The target is a bacterial toxin, with this sequence: MSEFDWNDEKNLFLEKTRGIGFEDVVFHIHNGDVLDVIRHPDKDRYPNQNIIILNVEGYVYLVPYVKEKGTRFLKTIIPSRKATREYLA

The starting design is a 94-residue minibinder: MKEEMKKLQAKLPAVMDSFLAEQAKKGKPTKAIKLALRAMYQFMKAIKGYLEKGASIEPIKEKLKALIKVFEENPEYADEESLKELKAYYELLN

A model of the two together, with the target as the first chain:
Amino acid sequence: MSEFDWNDEKNLFLEKTRGIGFEDVVFHIHNGDVLDVIRHPDKDRYPNQNIIILNVEGYVYLVPYVKEKGTRFLKTIIPSRKATREYLA
Amino acid sequence: MKEEMKKLQAKLPAVMDSFLAEQAKKGKPTKAIKLALRAMYQFMKAIKGYLEKGASIEPIKEKLKALIKVFEENPEYADEESLKELKAYYELLN
Repeated sequence: MSEFDWNDEKNLFLEKTRGIGFEDVVFHIHNGDVLDVIRHPDKDRYPNQNIIILNVEGYVYLVPYVKEKGTRFLKTIIPSRKATREYLA
Repeated sequence: MKEEMKKLQAKLPAVMDSFLAEQAKKGKPTKAIKLALRAMYQFMKAIKGYLEKGASIEPIKEKLKALIKVFEENPEYADEESLKELKAYYELLN
């Protein structure tokens, strides 16, 4: 559980605007709903970021994170129609 | 005080992992599960702020009180010994 952290203001913003926060992410990771983990494709801008490909109740979210001293610091939660088609269709 | 908060910081990951292992069987989080996760994360962050960044002890008191309330309202989320221990820490902070 201490393996995840995030910015609290970002979490509240995501909940308010998208109905999903980092607590949902942590729950679904533990529920076995991780479909894939990839490196961020923009390595120049985000050289140390990976992305969790997460199934949240039939829709796929991209969760970029950086690893800091054994903790995964979650950056944001991005709904993805493309990834939903690619991983769940 | 710092030594006691270090002991608590060391124990919390196991409590949280046990909670998630039990609740993850349900397929999606209920509102109560999400409130419990938030309370646990906010409490851990308050301890980290105190120990690592020189923040005051007051946020720890607030977040611990909120966490205890969640576990009292949802007894299946923590065993009796864990809840008793959290209450003892709350009394120590007051």

The site is largely helical. It combines acidic target residues (Asp5, Asp8, Glu15, Glu23, Asp24 and Glu57) with a nonpolar group (Phe4, Trp6, Val26 and Phe27), along with His30 and Asn31. The binder meets it with its first helix, its second helix and the loop between them. All structures and outcomes here are model predictions, untested by experiment. Each variant edits the running best, initially the starting design, and is compared with it.

What does Lys45Asp do in the binder's second helix? The variant is predicted to bind worse. Lys45 forms salt bridges with the target's Asp5 and Asp8 and hydrogen-bonds to the Trp6 backbone. Aspartate loses these and puts a negative charge beside the same acids, which probably repel it. The binder's Gln42 also loses its hydrogen bond to Asp8.

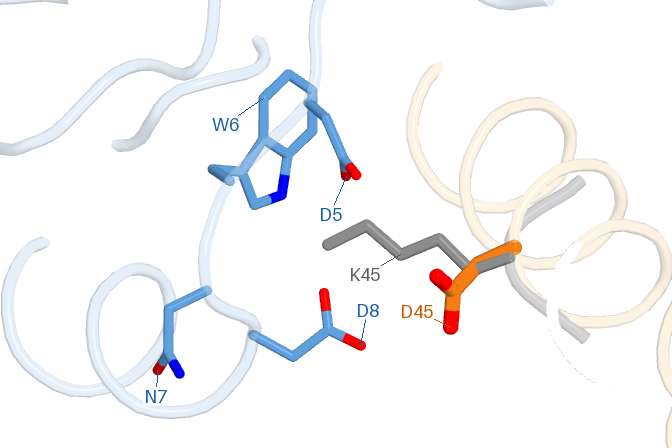
Lys45Asp near Asp5, Trp6 and Asp8, with the old side chain gray, the new one orange and target residues blue. Here and below, any dashes link polar atoms that lie close in one sampled model; the text follows the consensus of the predictions, so the two can differ.

How does Lys45Tyr fare at the same position? The modelled interface deteriorates. Tyrosine lies against the target's Asp5 and hydrogen-bonds to it, but the salt bridges and backbone bond are gone, as is Gln42's bond to Asp8. Both replacements suggest that this acidic patch favors a positive charge, so Lys45 stays.

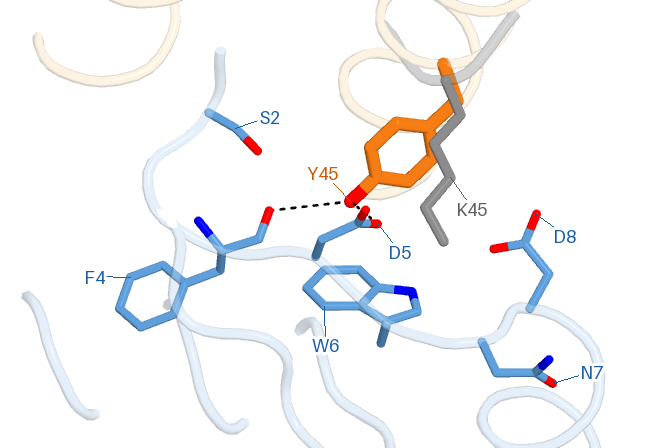
Lys45Tyr with the target's Phe4, Asp5, Trp6 and Asp8.

What follows from Leu20Ile in the first helix? Predicted affinity decreases. Leucine rests against the target's Val26 and His30, while isoleucine keeps His30 and trades Val26 for Phe27. The two are equally large, but isoleucine branches closer to the backbone, which may fit this surface less well.

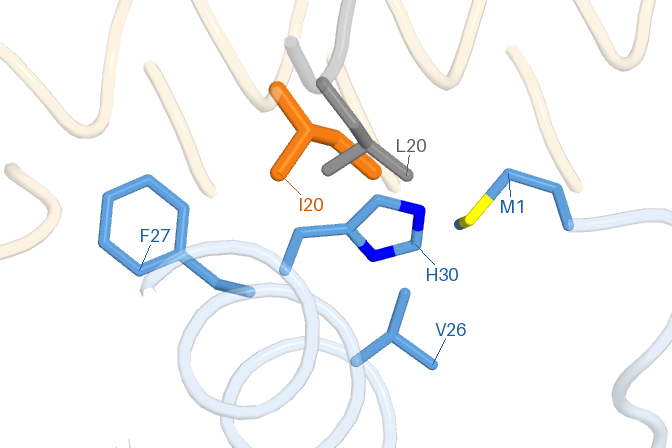
Leu20Ile with the target's Val26, Phe27 and His30.

And the reverse exchange, Ile33Leu, in the second helix? Predicted affinity is essentially unchanged. Either side chain sits against the target's Phe27, so this nonpolar contact seems tolerant of branching. The running best keeps isoleucine.

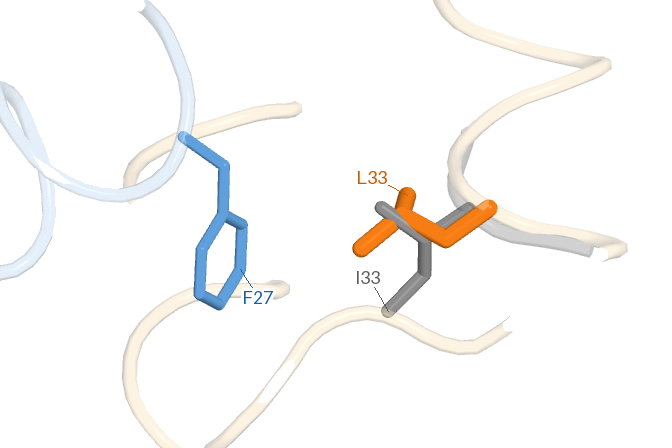
Ile33Leu beside the target's Phe27.

What happens with Tyr41Trp, further along that helix? This variant is predicted to bind worse. Tyrosine leans on the target's Phe4 and Trp6, and tryptophan keeps both while reaching Ser2 and Asp5. The binder's Lys34 even gains a salt bridge to the target's Glu15. The contacts do not explain the result, a reminder that touching more residues need not mean fitting better.

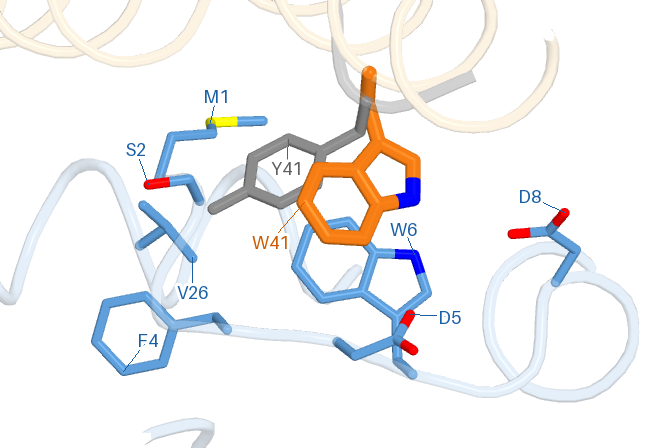
Tyr41Trp among the target's Ser2, Phe4, Asp5 and Trp6.

What is the effect of Asp17Lys in the first helix? The modelled interface improves. Aspartate only grazes the target's Met1 and His30, and lysine only grazes His30, so no new bond accounts for the gain. A positive charge in place of a negative one may suit the acidic site at longer range. This variant becomes the running best.

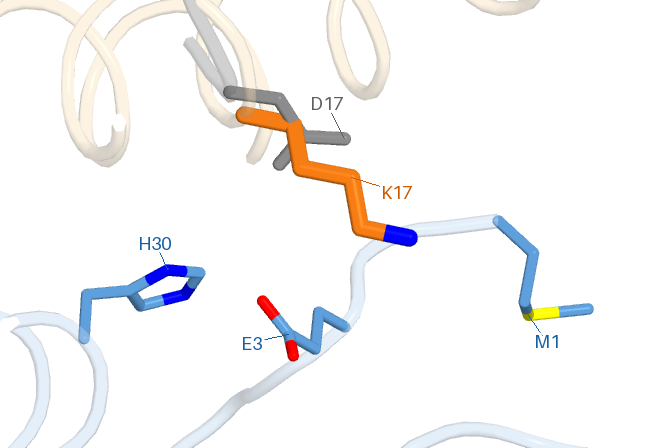
Asp17Lys with the target's Met1, Glu3 and His30.

How does Gln42Lys play out in the second helix? Predicted affinity falls. Glutamine hydrogen-bonds to the target's Asp8, whereas lysine hardly reaches it and forms no salt bridge. A well-placed neutral group appears to be worth more here than an opposite charge that finds no partner.

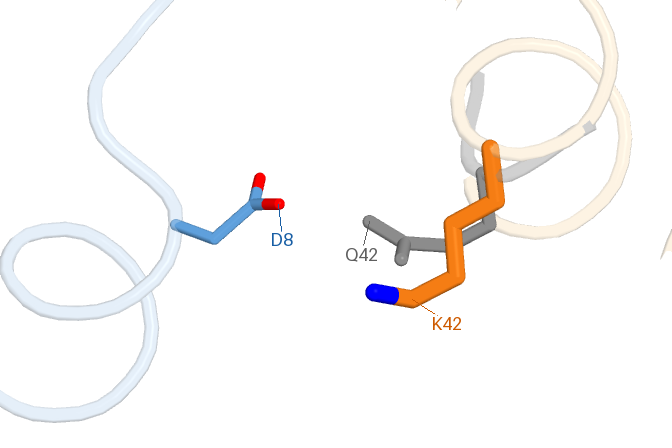
Gln42Lys beside the target's Asp8.

What about Lys34Pro, in the same helix? The variant is predicted to bind far worse. Lysine's salt bridge to the target's Asp24 gives way to simple contact with Glu23 and Asp24. Proline also lacks the backbone NH that a helix uses for hydrogen bonding. A disturbed helix could explain why the binder's Gln42 and Lys48 lose their bonds to the target's Asp8 and Asp5, respectively.

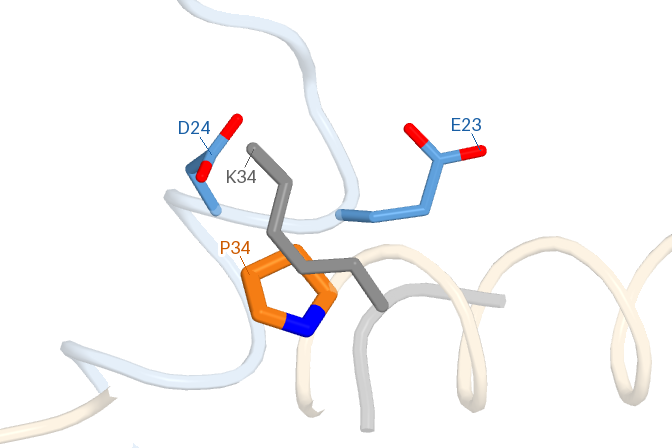
Lys34Pro with the target's Glu23 and Asp24.

What comes of Ala24Tyr in the binder's loop? The modelled interface deteriorates. Alanine tucks against the target's Asn31, which the much larger tyrosine only brushes. The binder's Tyr41 gains contact with the target's Val26, evidently without compensating. A small side chain may let the loop lie closer.

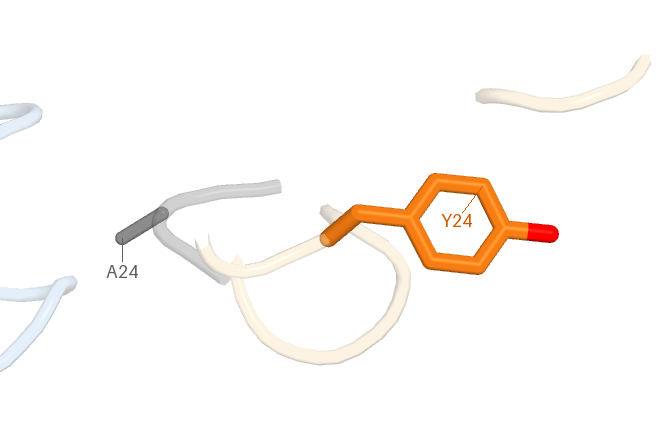
Ala24Tyr, with the old binder laid onto the new pose and no target residue near enough to be drawn.

How does the loop respond to Lys28Phe? Predicted affinity drops sharply. Lysine lies along the target's Glu57, but phenylalanine finds no lasting partner. The binder's Ala24 also leaves the target's Asn31, and Gln42 loses its bond to Asp8, suggesting that the edit shifts the fit well beyond its own position.

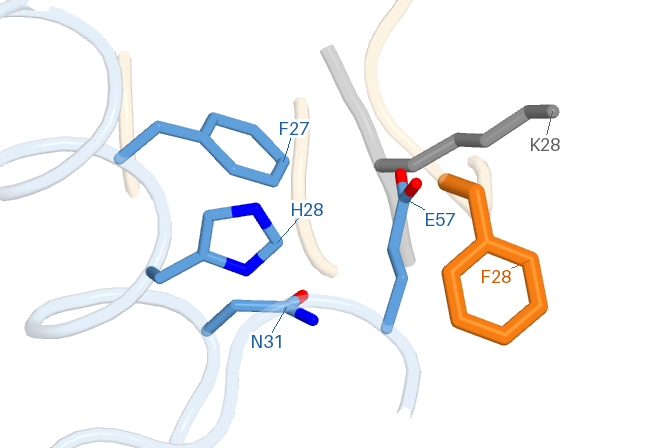
Lys28Phe with the target's Phe27, His28, Asn31 and Glu57.

What does Pro29His change next door? The design is predicted to bind worse. Proline rests on the target's Phe27. Histidine keeps that contact, touches the target's His28 and hydrogen-bonds to its Asp24. However, the binder's Ala24, Lys28 and Gln42 lose their respective contacts with Asn31, Glu57 and Asp8. Proline's rigid ring may hold the loop in a shape that serves these other residues.

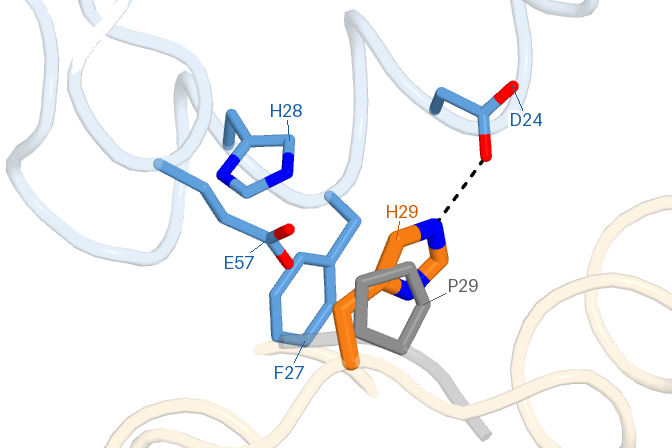
Pro29His with the target's Asp24, Phe27 and His28.

Where does Val15Ile in the first helix lead? Predicted affinity increases. Neither side chain makes sustained contact with the target, but the binder's Tyr41 picks up the target's Val26 and regains Phe4. The extra carbon may adjust packing within the binder, and so the way it presents the second helix. The edit joins Asp17Lys in the running best.

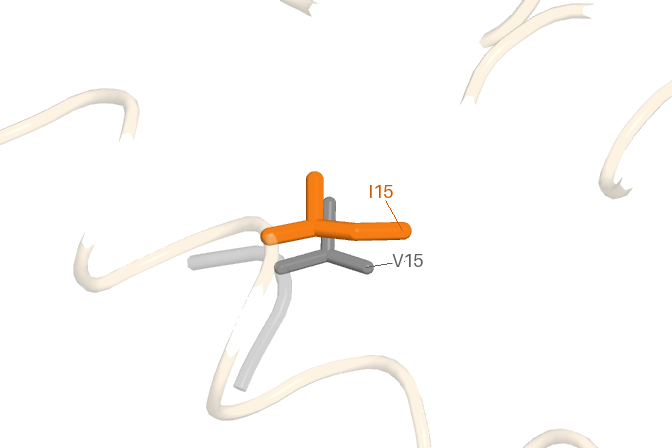
Val15Ile, with no target residue near enough to be drawn.

What is the result of Lys34Thr? The modelled interface deteriorates severely. Lysine pairs with the target's Asp24, but with threonine the complex has no reliable predicted arrangement, so new contacts cannot be read from it. Threonine and proline both remove the charge and both suit helices poorly, and either factor could contribute.

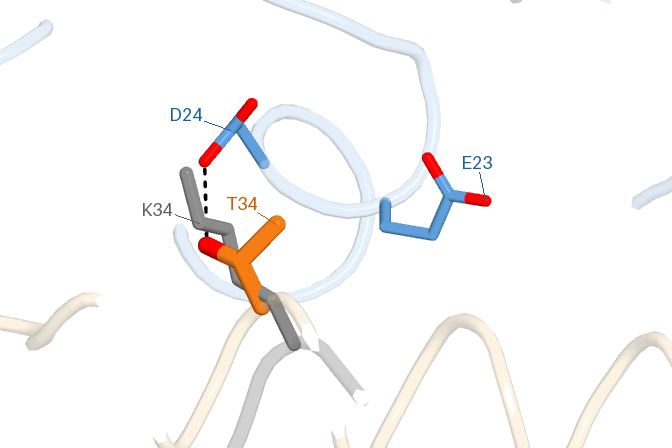
Lys34Thr with the target's Glu23 and Asp24.

How does Glu52Met fare in the second helix? This variant is predicted to bind better. Neither residue stays in touch with the target, so direct contacts offer no explanation. Like Asp17Lys, the edit removes a negative charge from a binder facing an acidic site, and methionine also sits well in helices. It is carried into the running best.

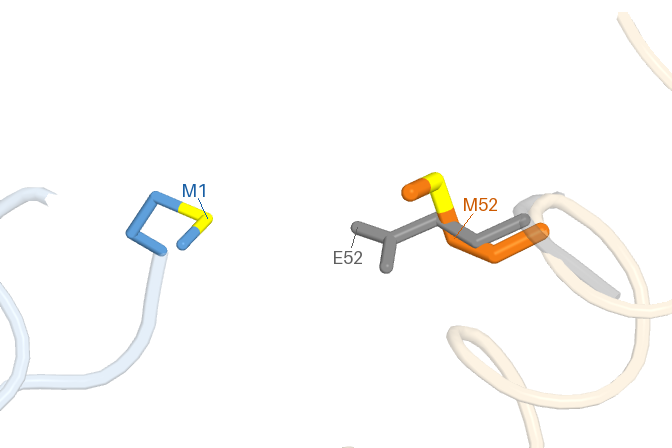
Glu52Met with the target's Met1.

What happens with Lys28Arg, back in the loop? Predicted affinity decreases greatly. Arginine keeps lysine's contact with the target's Glu57 and adds a salt bridge to it. Meanwhile, the binder's Ala24 comes away from the target's Phe27 and His30, where it sits in the running best, and Leu20 moves from Val26 to Phe27. That lost packing may outweigh the new bridge.

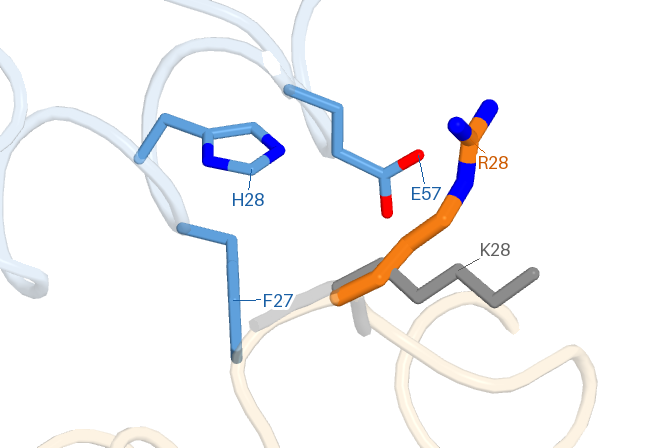
Lys28Arg with the target's Phe27, His28 and Glu57.

And what does Lys28Asn do there? The variant is predicted to bind much worse. Asparagine hydrogen-bonds to the target's His28, leaving Glu57 to bond with the backbone of the binder's Gly27. Again Ala24 loses Phe27 and His30, and Leu20 loses Val26. Aromatic, basic and small polar replacements all disturb Ala24's contacts, which suggests that lysine matters for how the loop is seated.

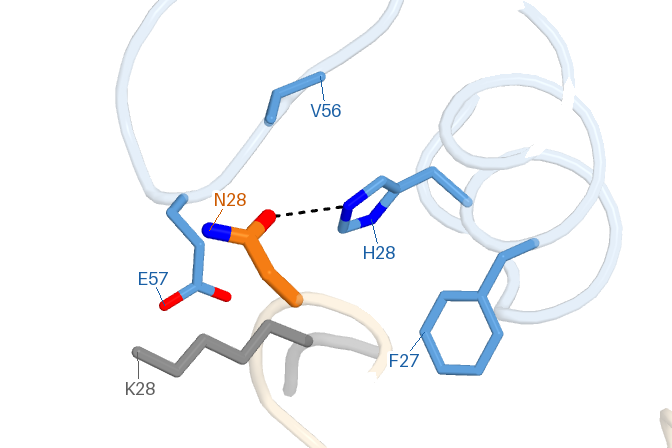
Lys28Asn with the target's Phe27, His28 and Glu57.

The overall best design is Val15Ile/Asp17Lys/Glu52Met. It is predicted to bind far better than the start, and its interface is modelled with confidence. Its sequence is: MKEEMKKLQAKLPAIMKSFLAEQAKKGKPTKAIKLALRAMYQFMKAIKGYLMKGASIEPIKEKLKALIKVFEENPEYADEESLKELKAYYELLN

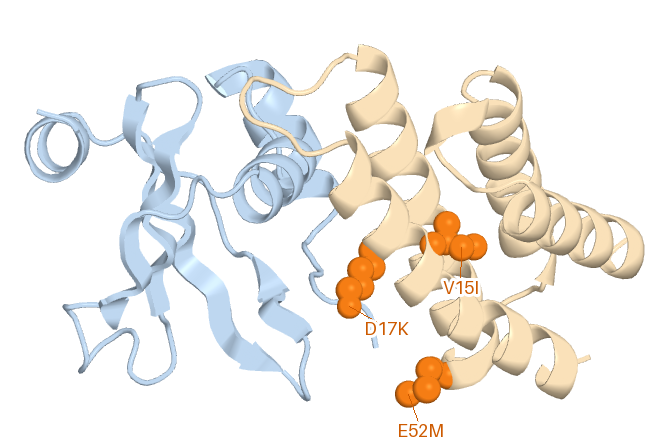
The whole final complex, with the target pale blue, the binder pale orange and the side chains changed by Val15Ile/Asp17Lys/Glu52Met as orange spheres.

For this target, the predictions favor a second helix that places positive charges directly against the acids: the binder's Lys34 at Asp24, Lys45 at Asp5 and Asp8, and Arg38, which was not varied, at Glu15 and Glu23. At position 42 they prefer glutamine's hydrogen bond to Asp8 over a lysine.

On the nonpolar surface, they favor the binder's Leu20 against Val26 and His30, isoleucine or leucine at 33 against Phe27, and Tyr41 against Phe4, Trp6 and Val26. The loop does best with a small Ala24, with Lys28 beside the target's Glu57 and with a rigid Pro29 on Phe27. In the final model, the backbone of the binder's Lys25 and Lys26 also hydrogen-bonds to the target's Asn31.

The predicted gains all come from positions with little or no target contact: a slightly larger nonpolar residue at 15 and the replacement of acids at 17 and 52. The predictions argue against an acid or tyrosine at 45, proline or threonine at 34, bulkier rings at 24 and 41, and loop edits that win a local bond while unseating their neighbors, even one as conservative as lysine to arginine.